# Reshaping a minibinder against LolB

An arginine on a strand of LolB, an outer-membrane lipoprotein from Comamonadaceae, offered a binder both a charged tip and a long stem for nonpolar contact. A 66-residue minibinder lay across it. All structures and binding outcomes here were computed, not measured.

Target: MKRRLALCAGWAGLLLAAGCASPGGPPKDAGAGQAWSGRLSLRVDSEPVQTFSALFELRGASHAGELVLTSPIGNTLAQLHWSPGEALLRNGSDTRRFDSVDALIEAATGAVIPVGALFGWLSGREDRVPGWRPDLSQIRAGRLQATRESPQPRADLRIVFERA

Starting binder: SRERLRRAMRRFFREQAEDLREGLRERGRDVRDFDREIRERDIDDFDDIQDIFDYFLELYEKYIKQ

This is the structural model for those sequences.
Amino acid sequence: MKRRLALCAGWAGLLLAAGCASPGGPPKDAGAGQAWSGRLSLRVDSEPVQTFSALFELRGASHAGELVLTSPIGNTLAQLHWSPGEALLRNGSDTRRFDSVDALIEAATGAVIPVGALFGWLSGREDRVPGWRPDLSQIRAGRLQATRESPQPRADLRIVFERA
Amino acid sequence: SRERLRRAMRRFFREQAEDLREGLRERGRDVRDFDREIRERDIDDFDDIQDIFDYFLELYEKYIKQ
Repeated sequence: MKRRLALCAGWAGLLLAAGCASPGGPPKDAGAGQAWSGRLSLRVDSEPVQTFSALFELRGASHAGELVLTSPIGNTLAQLHWSPGEALLRNGSDTRRFDSVDALIEAATGAVIPVGALFGWLSGREDRVPGWRPDLSQIRAGRLQATRESPQPRADLRIVFERA
Repeated sequence: SRERLRRAMRRFFREQAEDLREGLRERGRDVRDFDREIRERDIDDFDDIQDIFDYFLELYEKYIKQ
């Protein structure tokens, strides 16, 4: 069925281009640092030291987004989805609901990574998160380091990334 | 604290090796060349956990893509 050109030329002046997914479609983000992929490593200086590493794909924004974690051999370790009022973790056939993004992330990685701040940090913005110190000096080279000094135990997050 | 990090790195290295090895076995691949390469790798060549992870990403490319 061909697009009904709908003749609402006024505010639909671009509909000629494709009947685009309409006014509800995915926005064409001009500066959408809303999708990144790469690898992450987390070290927590507990006793014993705890570690987590994965390939990742991060999309969206702090309030509504998706994080997919995979192993080097391609196995999906976790799929995380959050939006206002919803935080879900999928591991294979299991789906678990959480009250917050922080709780969701801790369940998947072993620590509360401030995922909301990642959208800023990976874009080169030094968003403030109590207890965390990001090092953005290598952002243009696709590298981020962030350390949590408080609360204990100390954590060290390292990300190598690119826009997806 | 350096000794704690080194122990964590050694444990992580072993875990990654076991995971990749199992991936090879599940795909019906011979693991002997992989096992030899793992035995010859000196853990002191790595500075941190991410360096180890990068190494295993290279091994995935080498042994899974064969």

The binder's third helix covered that arginine, target Arg39, while its first helix reached the target loop from Asp45 to Val49. Each step substituted binder residues in the best design so far.

## Step 1: arginine 14 to glutamate, glutamine 50 to methionine

Arg14 had no stable target contact; Gln50 touched target Ser41 and hydrogen-bonded to the backbone of target Arg158. The resulting design was predicted to bind more tightly than the start, and both substitutions were kept.

Met50 lay against target Arg39, Leu40, Ser41, Arg158 and Val160, suggesting that a flexible nonpolar chain suited this patch. Binder Asp48 lost both a salt bridge to target Arg43 and an unfavorable approach to target Asp156. Glu14 found no partner, though its contribution was not isolated.

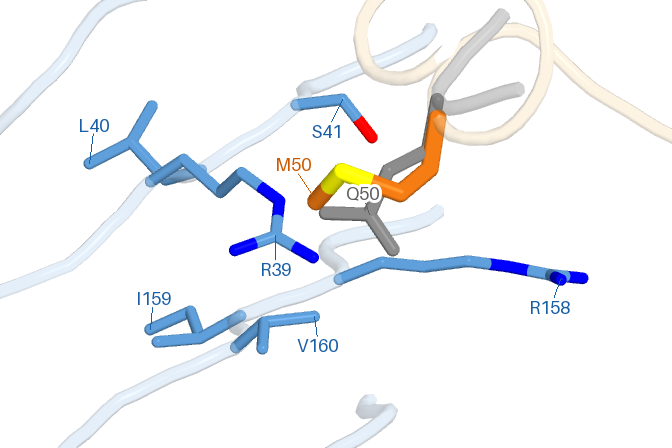
Glutamine 50 to methionine, old side chain gray and new orange, with target residues including Arg39, Arg158 and Val160 in blue. Only one of the repeated predictions is pictured each time, with dashes for its possible hydrogen bonds; a bond that most other predictions lack is treated as absent in the text.

## Step 2: phenylalanine 12 to asparagine, aspartate 54 to tryptophan

Phe12 touched target Ser53, and Asp54 formed a salt bridge with target Arg39. With both substitutions in place, predicted binding was far weaker than for the best design so far. No reliable pose emerged; losing either the aromatic contact or the charge pair could have been responsible.

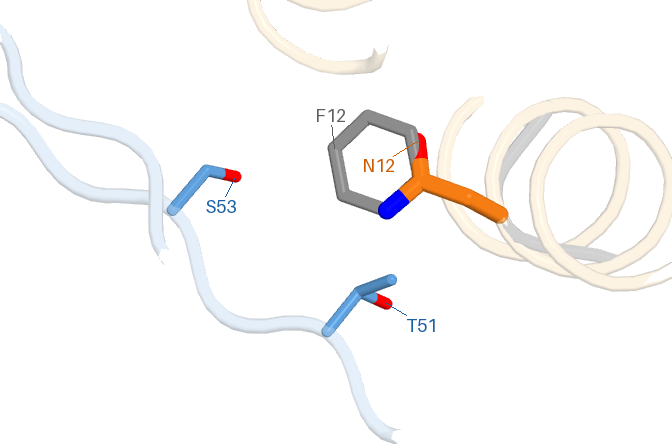
Phenylalanine 12 to asparagine, overlaid on the earlier pose, near target Thr51 and Ser53.

## Step 3: glutamine 16 to tyrosine, tyrosine 60 to aspartate

Gln16 grazed target Ser53, while Tyr60 rested on target Pro72 and Ile73. Against the best design so far, this variant ranked far lower for predicted binding. Its placement was uncertain. A carboxylate probably suited that nonpolar loop poorly, although Tyr16 may also have interfered.

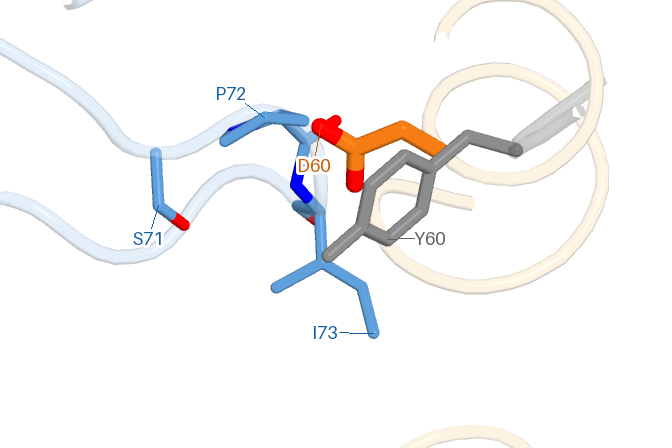
Tyrosine 60 to aspartate, overlaid on the earlier pose, near target Pro72 and Ile73.

## Step 4: methionine 50 to tryptophan, phenylalanine 53 to glutamine

Met50 covered the patch around target Leu40; Phe53 spanned target Arg39, Ser53, Ala54, Leu55 and Pro72. The variant was predicted to engage LolB far less tightly than the best design so far. It had no dependable pose, perhaps through crowding by tryptophan or loss of the phenyl ring.

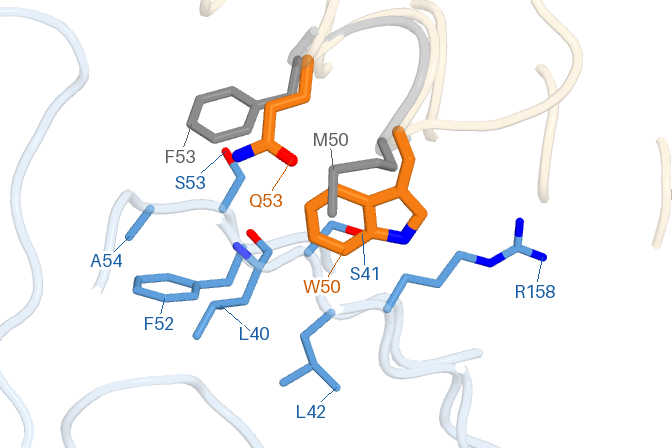
Methionine 50 to tryptophan and phenylalanine 53 to glutamine, overlaid on the earlier pose, near target Leu40 and Ser53.

## Step 5: aspartate 54 to tyrosine

Asp54, the partner of target Arg39, now changed alone. The result was a far looser predicted binder than the best design so far, with no settled placement. As with tryptophan earlier, a bulky neutral ring apparently could not stand in for a small acid beside arginine.

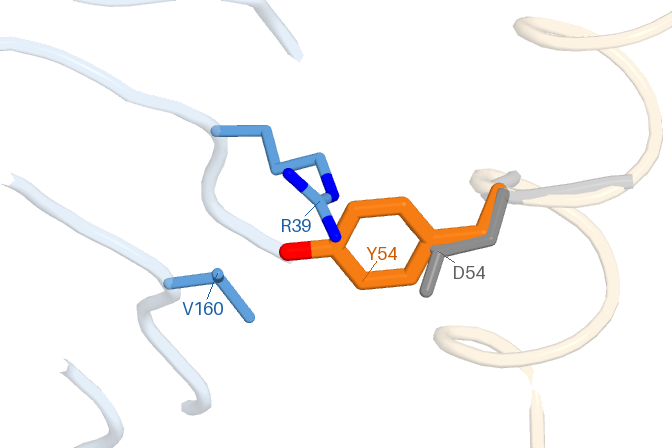
Aspartate 54 to tyrosine, overlaid on the earlier pose, near target Arg39 and Val160.

## Step 6: arginine 11 to phenylalanine, methionine 50 to isoleucine

Arg11 hydrogen-bonded to the backbone of target Val49, and Met50 reached from target Ser41 to Val160. With these substitutions, modelled binding was much weaker than for the best design so far. The pose was unresolved. Phenylalanine's ring cannot donate that bond, and branched isoleucine has less reach than methionine; either may have mattered.

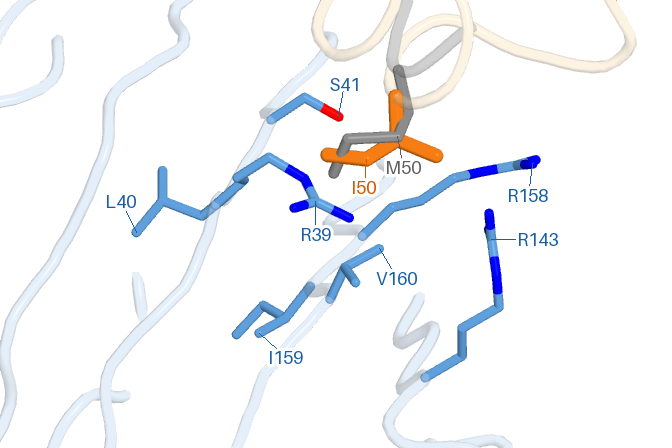
Methionine 50 to isoleucine near target Arg39, Ser41 and Val160.

## Step 7: leucine 57 to methionine

Leu57, on the third helix, touched target Leu55 and Pro72. Compared with the best design so far, the variant ranked far lower for computed binding. Met57 touched the same residues, so the contacts did not explain the drop.

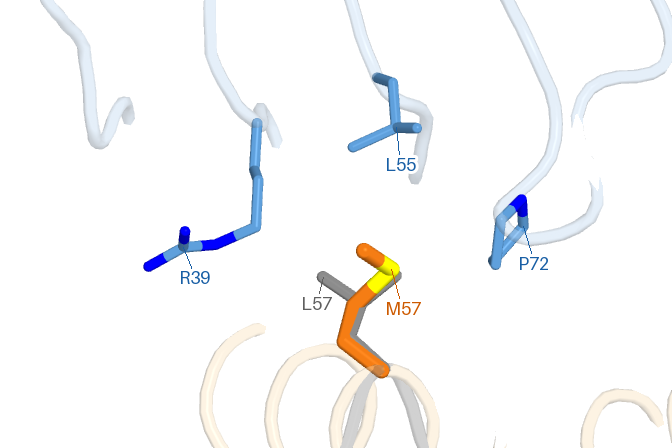
Leucine 57 to methionine near target Leu55 and Pro72, with the old binder overlaid on the new pose.

## Step 8: arginine 4 to histidine, phenylalanine 53 to serine

Arg4 paired with target Glu47 and bonded to the target backbone at Asp45 and Ser46; Phe53 lay between target Arg39 and Pro72. This binder was expected to hold LolB far less tightly than the best design so far. It could not be placed reliably, plausibly because histidine is shorter and mostly neutral, or because serine left a gap.

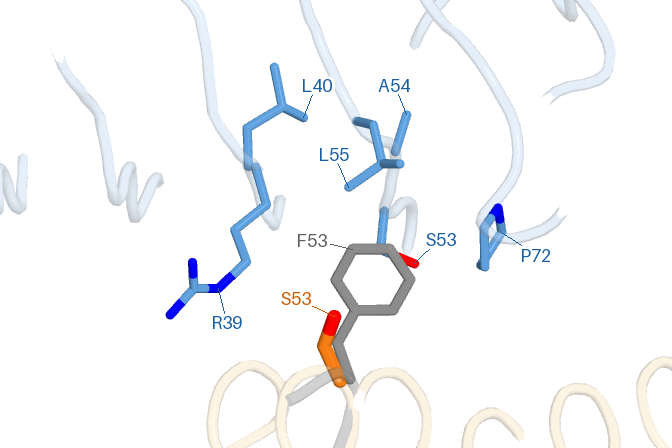
Phenylalanine 53 to serine, overlaid on the earlier pose, near target Arg39, Leu55 and Pro72.

## Step 9: alanine 8 to leucine

Ala8, on the first helix, sat against target Val49. The substitution gave a much looser predicted binder than the best design so far. No trustworthy pose remained, suggesting that a methyl group fitted where a larger chain did not.

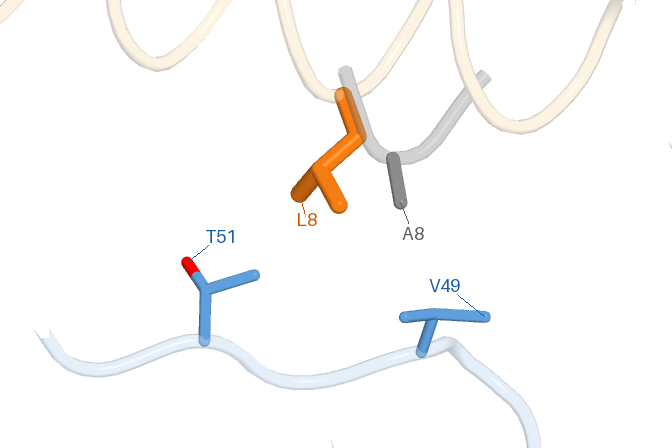
Alanine 8 to leucine near target Val49 and Thr51.

## Step 10: arginine 4 to glutamate, isoleucine 49 to tryptophan

Arg4 held the target's acidic loop, and Ile49 touched target Ser41 and Thr51. With both replaced, computed binding was far weaker than for the best design so far. The pose was uncertain; repulsion from target Glu47 and tryptophan's bulk were both possible causes.

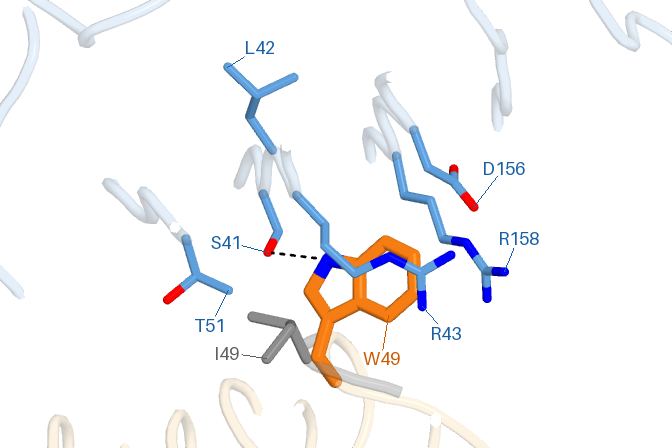
Isoleucine 49 to tryptophan near target Ser41, Arg43 and Thr51.

## Step 11: isoleucine 49 to glutamine

Ile49, early in the third helix, met target Ser41 and Thr51. Benchmarked against the best design so far, the variant ranked higher for predicted binding and was carried forward.

Gln49 kept those contacts and added hydrogen bonds to target Ser53 and the backbone of target Leu42 and Phe52. An amide both donates and accepts hydrogen bonds, so it probably satisfied polar groups that isoleucine could not.

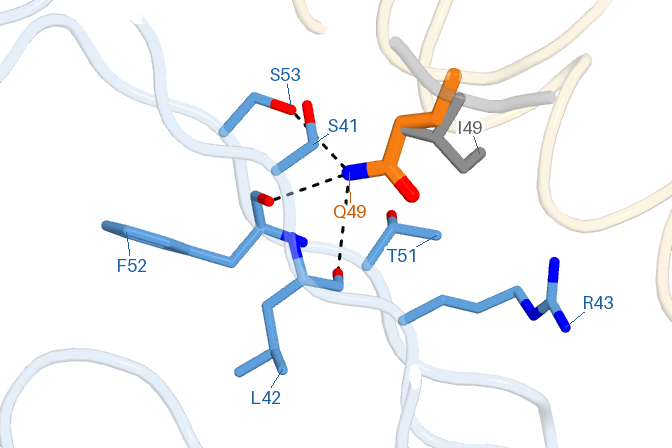
Isoleucine 49 to glutamine near target Leu42, Phe52 and Ser53.

## Step 12: valine 31 to alanine, phenylalanine 56 to alanine

Neither Val31, in a loop, nor Phe56, on the third helix, consistently touched the target. The binder bearing both alanines was predicted to engage LolB more tightly than the best design so far, and both were kept. Ala56 only brushed target Pro72 and Ala31 had no stable contact, leaving the gain unexplained.

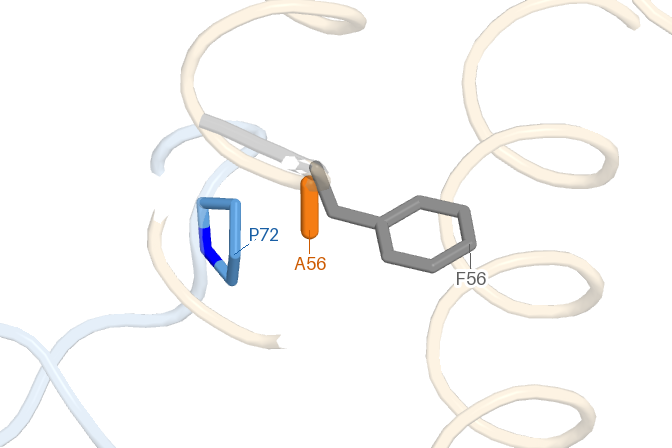
Phenylalanine 56 to alanine near target Pro72, with the old binder overlaid on the new pose.

## Step 13: alanine 8 to isoleucine

Ala8 still rested on target Val49. This substitution produced a far looser modelled binder than the best design so far. Ile8 retained the contact, but binder Leu5 left target Arg43 and binder Arg11 lost its backbone bond to target Val49. Extra bulk probably displaced the helix, consistent with the leucine result.

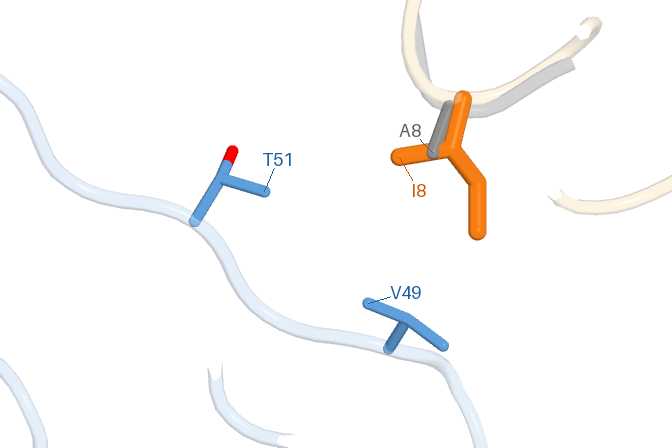
Alanine 8 to isoleucine near target Val49 and Thr51, with the old binder overlaid on the new pose.

## Step 14: glutamine 49 to valine, isoleucine 52 to valine

Gln49 hydrogen-bonded to the target strands; nearby Ile52 had no lasting target contact. With both valines in place, predicted binding was weaker than for the best design so far. Val49 touched only target Thr51, so the lost hydrogen bonds were a likely cause.

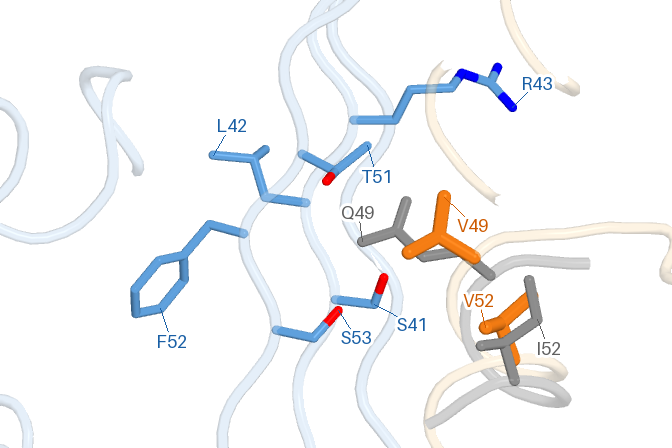
Glutamine 49 to valine and isoleucine 52 to valine, with target Ser41, Thr51 and Ser53.

## Step 15: glutamine 49 to valine

Gln49, bonded to target Leu42, Phe52 and Ser53, now changed alone. Against the best design so far, the variant ranked lower for computed binding. Val49 again kept only target Thr51, showing that this substitution sufficed for a decline and supporting a role for the amide.

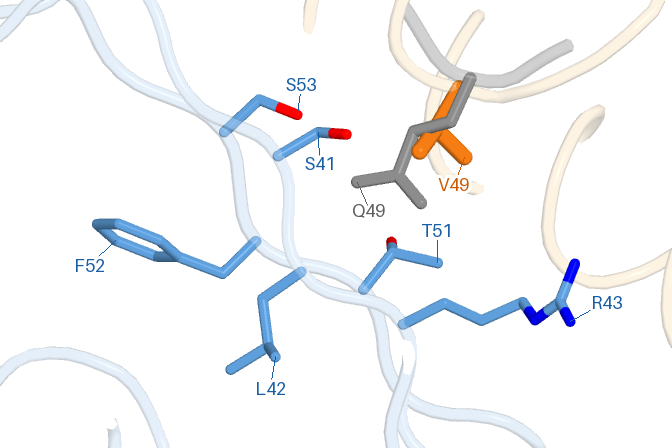
Glutamine 49 to valine near target Leu42, Thr51 and Phe52.

## Step 16: aspartate 48 to threonine, tyrosine 55 to tryptophan

Asp48, in a loop, formed a salt bridge with target Arg158; Tyr55 had no regular target partner. The variant was predicted to engage LolB far less tightly than the best design so far. No convincing pose emerged. Losing the charge pair was a plausible cause, but Trp55 could have disturbed the third helix.

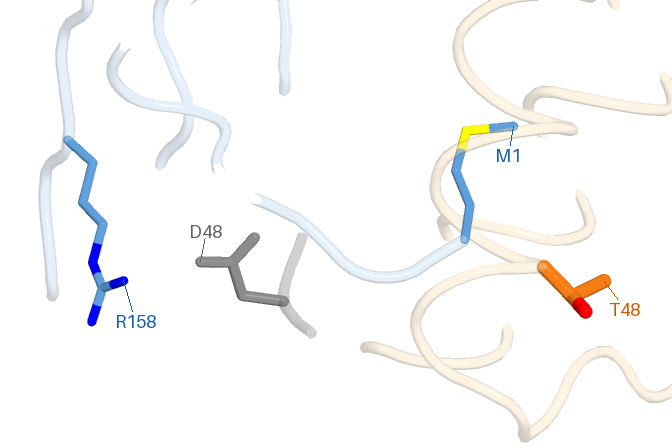
Aspartate 48 to threonine, overlaid on the earlier pose, near target Arg158.

## Step 17: leucine 20 to glutamate

Leu20, on the first helix, made glancing contact with target Ile73. The resulting design was a far looser predicted binder than the best design so far, and its placement was unclear. So slight a contact explained little; the new charge may have disrupted the binder's own packing.

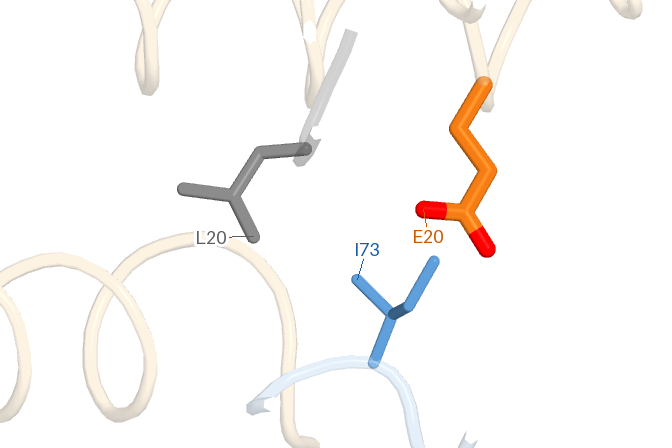
Leucine 20 to glutamate, overlaid on the earlier pose, near target Ile73.

## Step 18: methionine 50 to tryptophan, phenylalanine 53 to glutamate

Met50 and Phe53 both leaned on target Arg39 and the surrounding strands. With these substitutions, expected binding was far weaker than for the best design so far, without a credible pose. Any attraction between glutamate and the arginine apparently failed to offset the lost ring, the added bulk, or both.

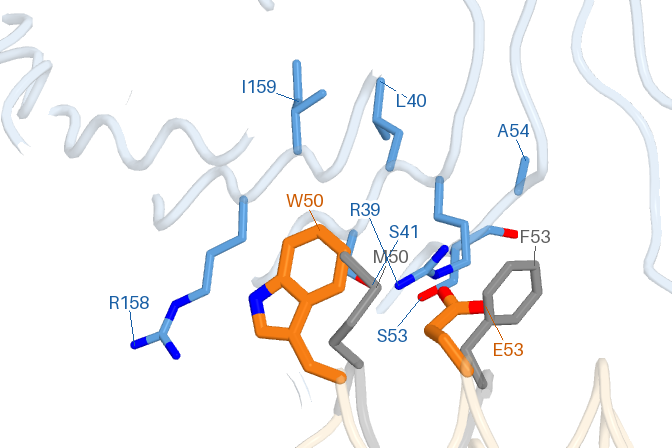
Methionine 50 to tryptophan and phenylalanine 53 to glutamate, overlaid on the earlier pose, near target Arg39 and Ser53.

## Step 19: arginine 41 to lysine

Arg41 sat in a binder loop without persistent target contact. The variant ranked about level with the best design so far for predicted binding and was not kept. Lys41 preserved the charge and likewise had no partner, which probably explained the tie.

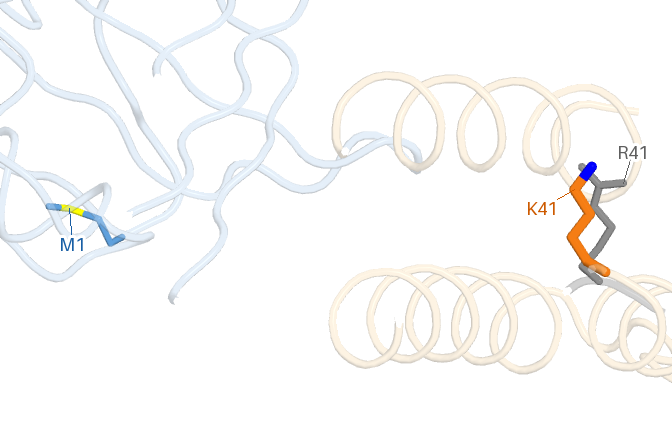
Arginine 41 to lysine, with target Met1.

## The resulting design

The overall best came from step 12 and ranked far above the start for predicted binding, with a confidently modelled interface. Its new residues were Glu14, Ala31, Gln49, Met50 and Ala56.

Final binder: SRERLRRAMRRFFEEQAEDLREGLRERGRDARDFDREIRERDIDDFDDQMDIFDYALELYEKYIKQ

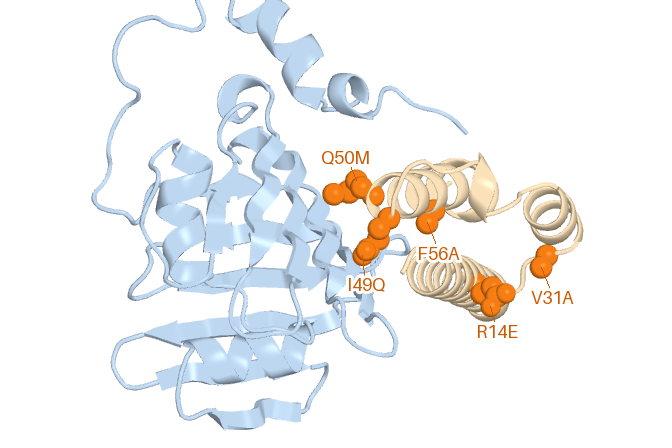
The final complex, with the target pale blue, the binder pale orange and side chains differing from the start as orange spheres.

## What LolB wanted from a binder

The predictions favored a third helix combining polar and nonpolar contacts. An amide at binder position 49 bonded to the target strands and outperformed isoleucine and valine. Binder Met50, Phe53, Leu57 and Tyr60 covered the surface from target Val160 across Arg39 to Pro72 and Ile73, while binder Asp48 and Asp54 paired with target Arg158 and Arg39, respectively.

On the first helix, the favored design kept a small Ala8, an aromatic Phe12, and Arg4 and Arg11 bonded to the target loop. The evidence for binder positions 4, 11, 12, 48, 50, 53 and 60 was less direct, since none changed alone.

The predictions argued most clearly against bulk at binder position 8, an aromatic ring replacing Asp54, glutamate replacing Leu20, and even methionine replacing Leu57.